Substitutions in an antibody Fv designed against an ASCH domain-containing protein

The target was an ASCH domain-containing protein from Gammaproteobacteria. Its binding site consisted mostly of loops, with a few strand and helix residues, and presented aromatic and aliphatic side chains among several positively charged ones.

Target sequence: MIINGIEITKGLIVDKPWIDLILNGEKTWEMRTYSTKYRGQFALIEKGTGLIVGVSTLVDALNPLLPNELMLFFEKHRVDYKSQPELLKWNTPWVLDQSHRVTPTKYKHKQGAVIWVNL

Starting Fv: VH: EVQLVQSGAEVKKPGSSVKVSCKASGYDFDEYAIHWVRQAPGQGLEWIGEILVFKDNTKYNQKFKDRATLTVDKSTSTAYMELSSLRSEDTAVYYCARADINLEGIAFDVWGQGTLVTVSS VL: DIQMTQSPSSVSASVGDRVTITCKASQSISKYLAWYQQKPGKSPKLLIYKTGYRASGVPSRFSDSGSGTDFTLTISSLQPEDFATYFCQQDASWPLTFGGGTKVEIK

The predicted pose of the binder on its target:
Amino acid sequence: MIINGIEITKGLIVDKPWIDLILNGEKTWEMRTYSTKYRGQFALIEKGTGLIVGVSTLVDALNPLLPNELMLFFEKHRVDYKSQPELLKWNTPWVLDQSHRVTPTKYKHKQGAVIWVNL
Amino acid sequence: EVQLVQSGAEVKKPGSSVKVSCKASGYDFDEYAIHWVRQAPGQGLEWIGEILVFKDNTKYNQKFKDRATLTVDKSTSTAYMELSSLRSEDTAVYYCARADINLEGIAFDVWGQGTLVTVSS
Amino acid sequence: DIQMTQSPSSVSASVGDRVTITCKASQSISKYLAWYQQKPGKSPKLLIYKTGYRASGVPSRFSDSGSGTDFTLTISSLQPEDFATYFCQQDASWPLTFGGGTKVEIK
């Protein structure tokens, strides 16, 4: 799929408020349970809308952080682990760069796709 | 078609070990975690552990930590679960299941067909 | 470990009935709950994940609700193919744990 003149083949569904924090450049770590080998550009899909609303670049995946390490990096991940300890399973930073908004664009969601969207 | 195909049923004696295979096809094996879940006859589901395929990282239910070993062979897209020191209460159907590593949660969208392991004297 | 308690253990219902199954967690799991359907002799099939997210290909008659500790799966109009056992599963904490199951039987 071509977005702003760039071919983008993967999309990630992200919910509010975190998708807006990523698009604004305030959240540079997307916190996940698992690491990933993928590197490169991907579309940001706002959960529940069926719309691509931005593009980002996955530049690194860090090793899982301990709970006390997570507390040190709020500026990067924007997750309030103190008030929501059930989120501690999200301990693996996916490092993002060059996140920006695009004109909202529909994409076709294949049935059976759970999270990673191939565009 | 995305599939997980498991090895066949096994009958084992107490004290022995079993190794169940789970061959993946139709998707990029490295992009998913493989989980193992068992179901004793007439009972519910019990989580054994997980393996993150591309890093070969494992996490175990503490109940099984000393007896279960999860491995992968990336060249054959096959996951393995080995359970040692078998007891009669280990009689169950053993499932492999995949979880998408990009999920915000952990849910199993594809399951193997199950492998019956019977432990009897 | 987080204990998951399902009720009822079984229910008899007719085609077209509304069926409700409950699942209670021993501590808050926020919305991190999935539902599975399992037919006799078959593997479980994912219905819903992260409360409210219906898996692809799952009919719209399946829905769920809840947050915290109390969760409900609803089948709005029971069909003959819905005759199965249903399990909840939490993914808020390791180890992952399942409810004991609810068997849905046709009268």

All structures and binding effects described here were computed estimates and would require confirmation by experiment. Residues were numbered sequentially along each chain, not by an antibody scheme. Each design was made from, and compared with, the best one so far, termed the incumbent.

When introduced into the starting Fv, heavy-chain A33->V was predicted to improve binding. This CDR-H1 residue lay against target Y34 both before and after the substitution. The additional methyl groups of valine may have fitted the tyrosine ring more closely, outweighing the loss of a hydrogen bond from heavy-chain H35 to the same tyrosine. This design became the incumbent.

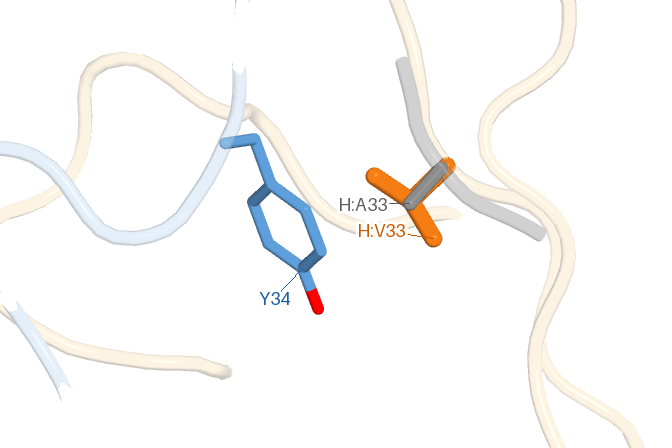
Heavy-chain A33->V beside target Y34, with the old side chain in gray, the new one in orange and the target in blue. Here and below, any dashes link polar atoms that lie close in one sampled model; the text follows the consensus of the predictions, so the two can differ.

The heavy-chain D56->S variant was predicted to keep its affinity. Neither side chain at this CDR-H2 position made a persistent contact with the target, which probably explained why removing the charge mattered little. The incumbent was retained.

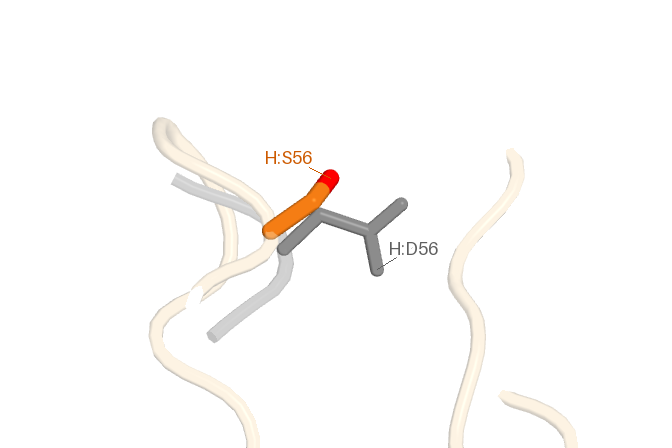
Heavy-chain D56->S, with no target residue near enough to be drawn.

For heavy-chain L52->E together with G105->E, no effect on affinity was expected. In CDR-H2, E52 preserved the packing against target Y34 and added a hydrogen bond to the backbone of target S35. In CDR-H3, where glycine had only grazed target K89, E105 formed a salt bridge with target K47, while light-chain Y53 lost its hydrogen bond to K47. That loss and the cost of stripping water from the carboxylates may have offset the gains. Neither substitution was kept.

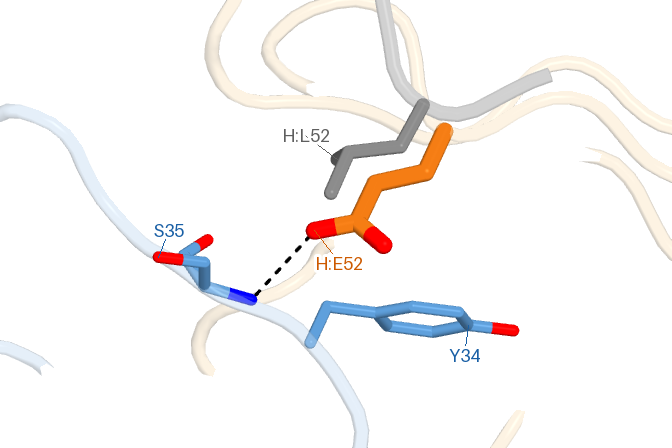
Heavy-chain L52->E with target Y34 and S35.

The heavy-chain L103->Q variant was compared with the incumbent, and its predicted binding was equivalent. This CDR-H3 residue exchanged a marginal contact with target R32 for packing against target V114, suggesting that a hydrophobic side chain was not required there. Leucine stayed in place.

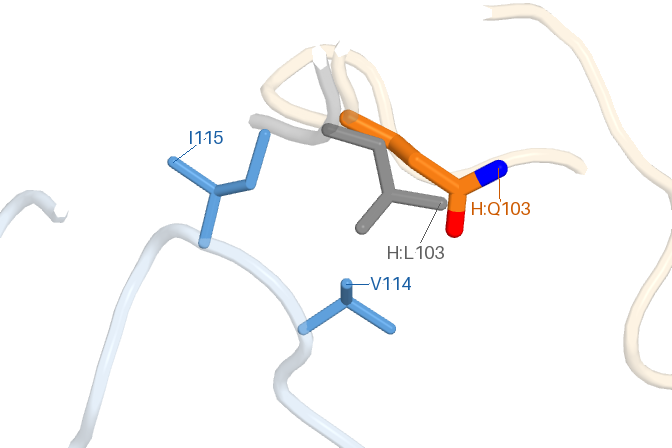
Heavy-chain L103->Q with target V114 and I115.

With heavy-chain F54->Y, the modelled affinity was neither raised nor lowered. The CDR-H2 phenylalanine rested on target S35, T36 and K37, and tyrosine still covered T36 and K37. The shared ring appeared to do much the same work, with no benefit from the hydroxyl, and the substitution was not adopted.

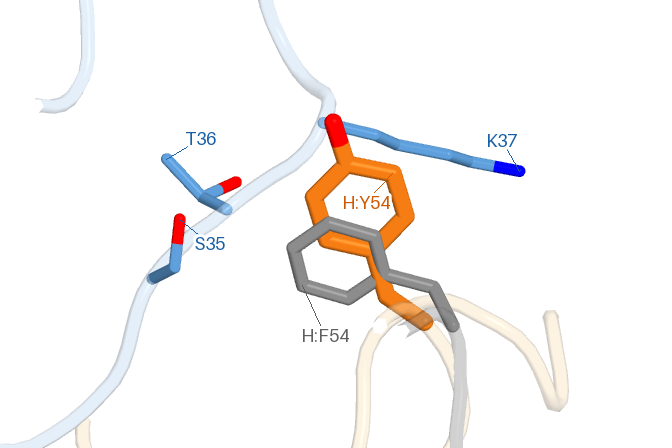
Heavy-chain F54->Y with target S35, T36 and K37.

Heavy-chain F54->S combined with light-chain D91->Q produced far weaker predicted binding. The Fv could not be placed reliably on the target, so only the former contacts could be interpreted. Serine removed the ring that had covered target S35 through K37. Glutamine removed the charge from a CDR-L3 residue that had held target K89 through a salt bridge and a backbone hydrogen bond. Either change, or both, could have been responsible, and the design was discarded.

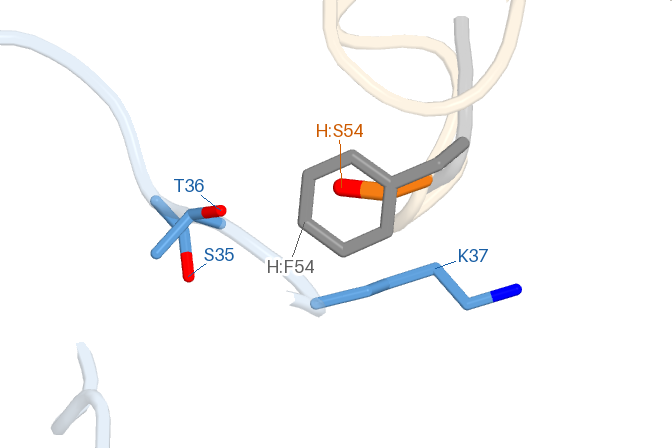
Heavy-chain F54->S with target S35, T36 and K37.

When introduced together, heavy-chain N57->Q and N102->V improved the computed binding. Position 57 in CDR-H2 had no lasting target contact in either form. In CDR-H3, V102 gave up the asparagine's hydrogen bond to the backbone of target I115, but kept a backbone hydrogen bond to target R32 and the packing against target I115 and W116. It also reached target L12 and W94, while heavy-chain L52 gained contact with target S35. Broader hydrophobic packing was a plausible explanation, although the substitutions were not tested separately. Both were carried forward.

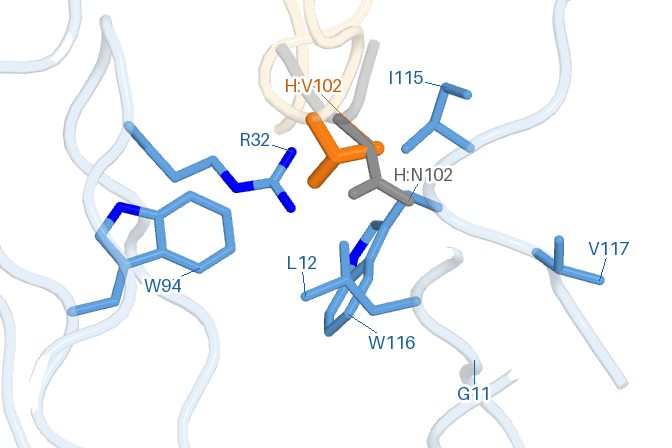
Heavy-chain N102->V among target residues including L12, R32, W94, I115 and W116.

The variant carrying heavy-chain E50->I and E104->Y suffered a large loss of predicted affinity. In the incumbent, E50 of CDR-H2 had packed against and hydrogen-bonded to target Y34, and E104 of CDR-H3 had formed a salt bridge with target K47. Isoleucine could not supply that hydrogen bond, nor tyrosine that charge. No dependable binding orientation emerged, and the share of each substitution remained unresolved. The incumbent was unchanged.

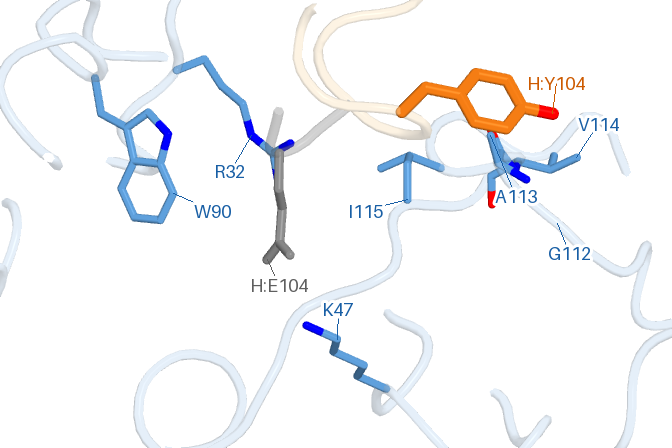
Heavy-chain E104->Y, with the variant laid onto the earlier design's pose, near target residues including R32, K47, W90 and I115.

The expected effect of heavy-chain D30->Y with light-chain S30->K was detrimental. In CDR-L1, lysine kept the serine's packing against target E86, formed a salt bridge with it and hydrogen-bonded to target Q84. In CDR-H1, tyrosine still touched target K37, but the salt bridges to that lysine from heavy-chain D30 and D28 both disappeared. Light-chain Y32 and Y53 also lost their packing against target L87 and K47, respectively. These losses apparently outweighed the new ion pair, and the design was set aside.

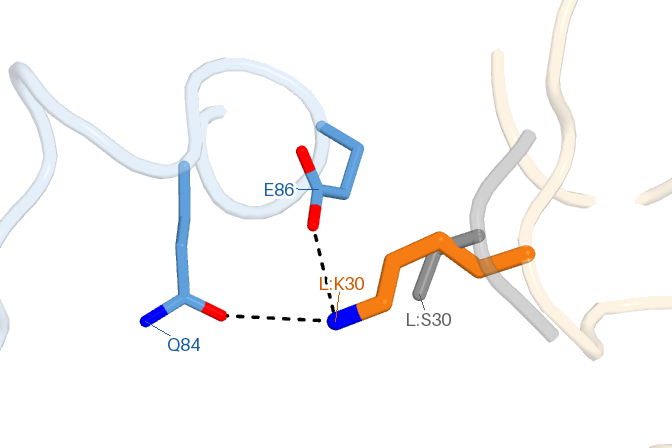
Light-chain S30->K with target Q84 and E86.

The heavy-chain G105->P variant was assessed against the incumbent, and its binding was predicted to be better. Glycine had only brushed target K89 and proline made no stable contact, so direct interactions did not explain the result. Elsewhere, heavy-chain I101 gained packing against target W116, and light-chain Y32 against target W90. Heavy-chain D28 lost its salt bridge with target K37, and target K47 lost its bonds to heavy-chain E104 and light-chain Y53. Because proline restricts backbone motion, it may have held CDR-H3 in a shape suited to the site. This design became the incumbent.

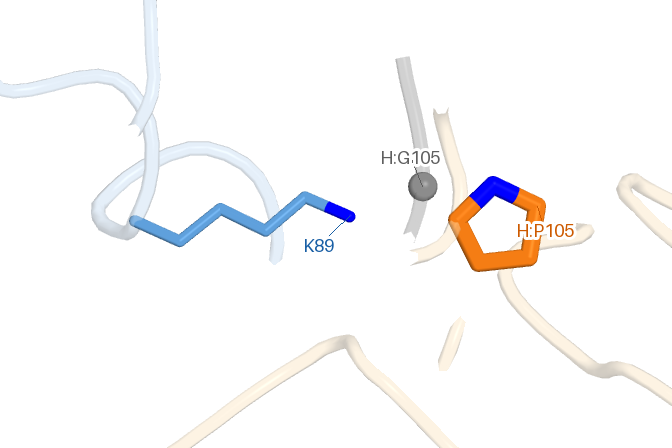
Heavy-chain G105->P with target K89.

With heavy-chain V102->N and L103->K, the modelled affinity was raised relative to the incumbent. The restored asparagine gave up the valine's contacts with target L12, R32 and W94. Instead, it formed a backbone-to-backbone hydrogen bond with target I115, bonded to the backbone of target W116 and packed against that tryptophan. Leucine had lain against target A113 and V114, whereas lysine only skimmed that stretch. Heavy-chain E31 switched its salt bridge from target K10 to K37 and heavy-chain Q57 met target P64, while heavy-chain H35 lost a hydrogen bond to target Y34 and heavy-chain I101 lost contact with target T36. The preferred residue at position 102 may therefore have depended on its neighbours, now lysine at 103 and proline at 105. The gain belonged to the pair, and both substitutions were kept.

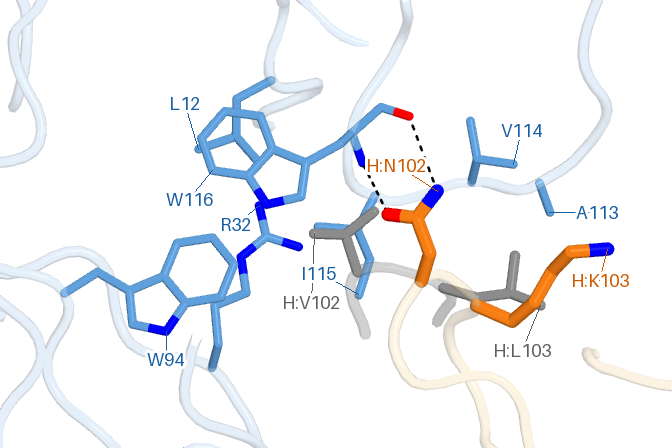
Heavy-chain V102->N and L103->K with target L12, R32, W94 and A113 through W116.

Heavy-chain D56->S, made again in this new background, left predicted binding unaltered. Position 56 still had no regular partner on the target, and a hydrogen bond gained between neighbouring heavy-chain K55 and target N63 brought no evident advantage. Aspartate was retained.

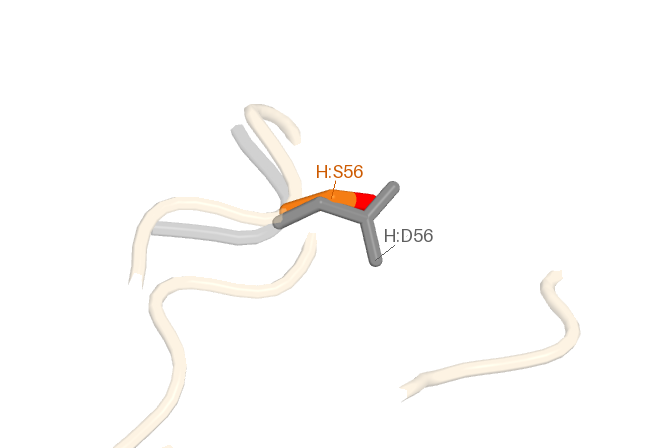
Heavy-chain D56->S, with no target residue within drawing range.

When introduced into the incumbent, heavy-chain N102->D and K103->D were predicted to impair binding severely. The Fv shifted on the target, and D102 merely packed against target I115, without the asparagine's hydrogen bonds. D103 formed a salt bridge with target R32, hydrogen bonds with target T33 and K89, and packing that included target W90. Among other changes, heavy-chain E104 moved its salt bridge from target R32 to K47, and heavy-chain E31 and Q57 lost their contacts with target K37 and P64. Consecutive acidic residues at positions 102 to 104 may have repelled one another and competed for the arginine, so that the new contacts came at the expense of a better arrangement. The design was rejected.

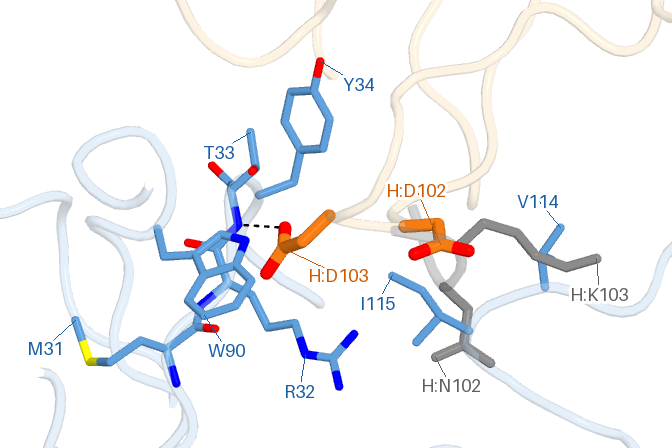
Heavy-chain N102->D and K103->D, with the old binder laid onto the new pose, near target residues including R32, T33, W90 and I115.

The light-chain S30->G variant kept its computed affinity. In the current incumbent, this CDR-L1 serine had no consistent target contact. Glycine approached target E86 only marginally, and light-chain Y32 gained packing against that glutamate. The position appeared peripheral, and serine was kept.

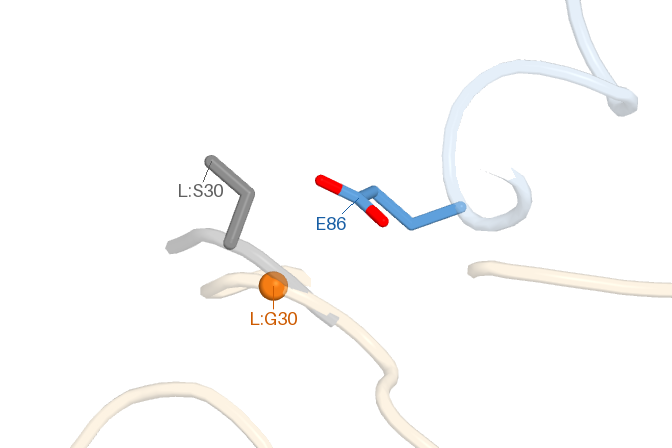
Light-chain S30->G with target E86.

No effect on affinity was expected from heavy-chain E104->D. The shorter acid lost the salt bridge with target R32 and the hydrogen bond to target W90, but stayed against target I115 and gained a backbone-to-backbone hydrogen bond with target A113. These changes may have roughly cancelled, and the incumbent stood.

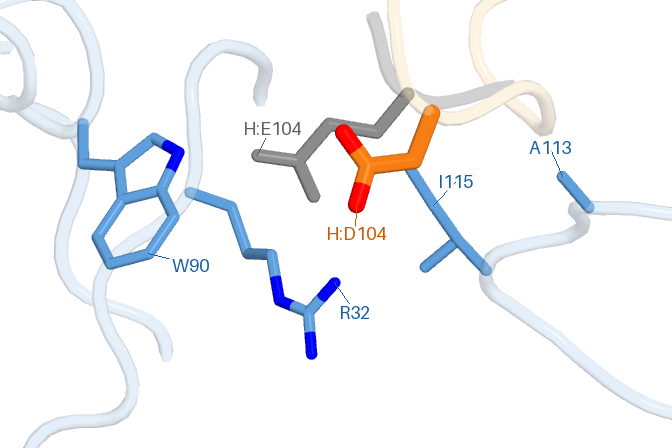
Heavy-chain E104->D with target R32, W90, A113 and I115.

The variant with heavy-chain D30->E and light-chain Y53->R was compared with the incumbent, and its predicted binding was far worse. Glutamate preserved the salt bridge with target K37 but not the packing against it. In CDR-L2, tyrosine had rested on target A113, whereas arginine found no steady partner and may have been disfavoured near basic residues such as target K47. The backbone pairing of heavy-chain N102 with target I115 was also lost, as were the contacts of heavy-chain E31 and Q57 with target K37 and P64. New contacts from heavy-chain K55 and light-chain Y32 evidently did not compensate. Neither substitution could be blamed alone, and neither was kept.

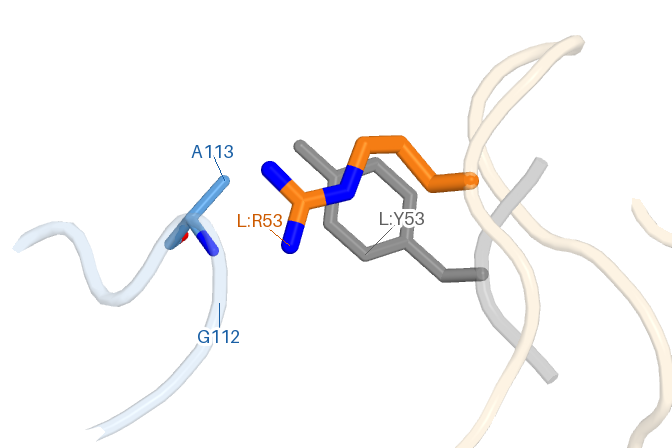
Light-chain Y53->R with target G112 and A113.

The best design overall carried heavy-chain A33->V, N57->Q, L103->K and G105->P, with position 102 back at its original asparagine and the light chain unchanged. It was predicted to bind far better than the starting Fv, and its interface was modelled with confidence.

Final Fv: VH: EVQLVQSGAEVKKPGSSVKVSCKASGYDFDEYVIHWVRQAPGQGLEWIGEILVFKDQTKYNQKFKDRATLTVDKSTSTAYMELSSLRSEDTAVYYCARADINKEPIAFDVWGQGTLVTVSS VL: DIQMTQSPSSVSASVGDRVTITCKASQSISKYLAWYQQKPGKSPKLLIYKTGYRASGVPSRFSDSGSGTDFTLTISSLQPEDFATYFCQQDASWPLTFGGGTKVEIK

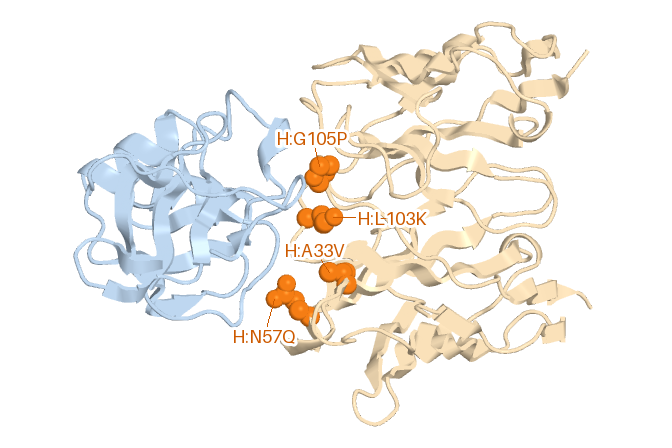
The final complex, with the target in pale blue, the Fv in pale orange and side chains that differ from the start as orange spheres.

Taken together, the predictions favoured a binder that surrounded target Y34 with aliphatic side chains at heavy-chain V33, L52 and I106, together with a hydrogen-bond acceptor at heavy-chain E50. Beside these, either phenylalanine or tyrosine at heavy-chain position 54 covered the adjoining target loop. Basic target residues were met by acids: K37 by heavy-chain D30 and E31, K89 by light-chain D91, and R32 by heavy-chain E104, where aspartate was also tolerated. The favoured CDR-H3 combined proline at 105 and lysine at 103 with an asparagine at 102 that bonded to the backbone of target I115 and W116. Light-chain Y53 added aromatic packing against target A113, and light-chain W94 against target T33, K89 and N91.

The predictions offered little reason to alter heavy-chain position 56, and they argued against placing aspartate at both heavy-chain 102 and 103. They also disfavoured designs that removed the ring at heavy-chain 54 or light-chain 53, or the negative charge at heavy-chain 30, 50 or 104 or light-chain 91, although each of these changes was tested only as part of a pair. Added salt bridges did not ensure better predicted binding, particularly when established contacts were lost in exchange.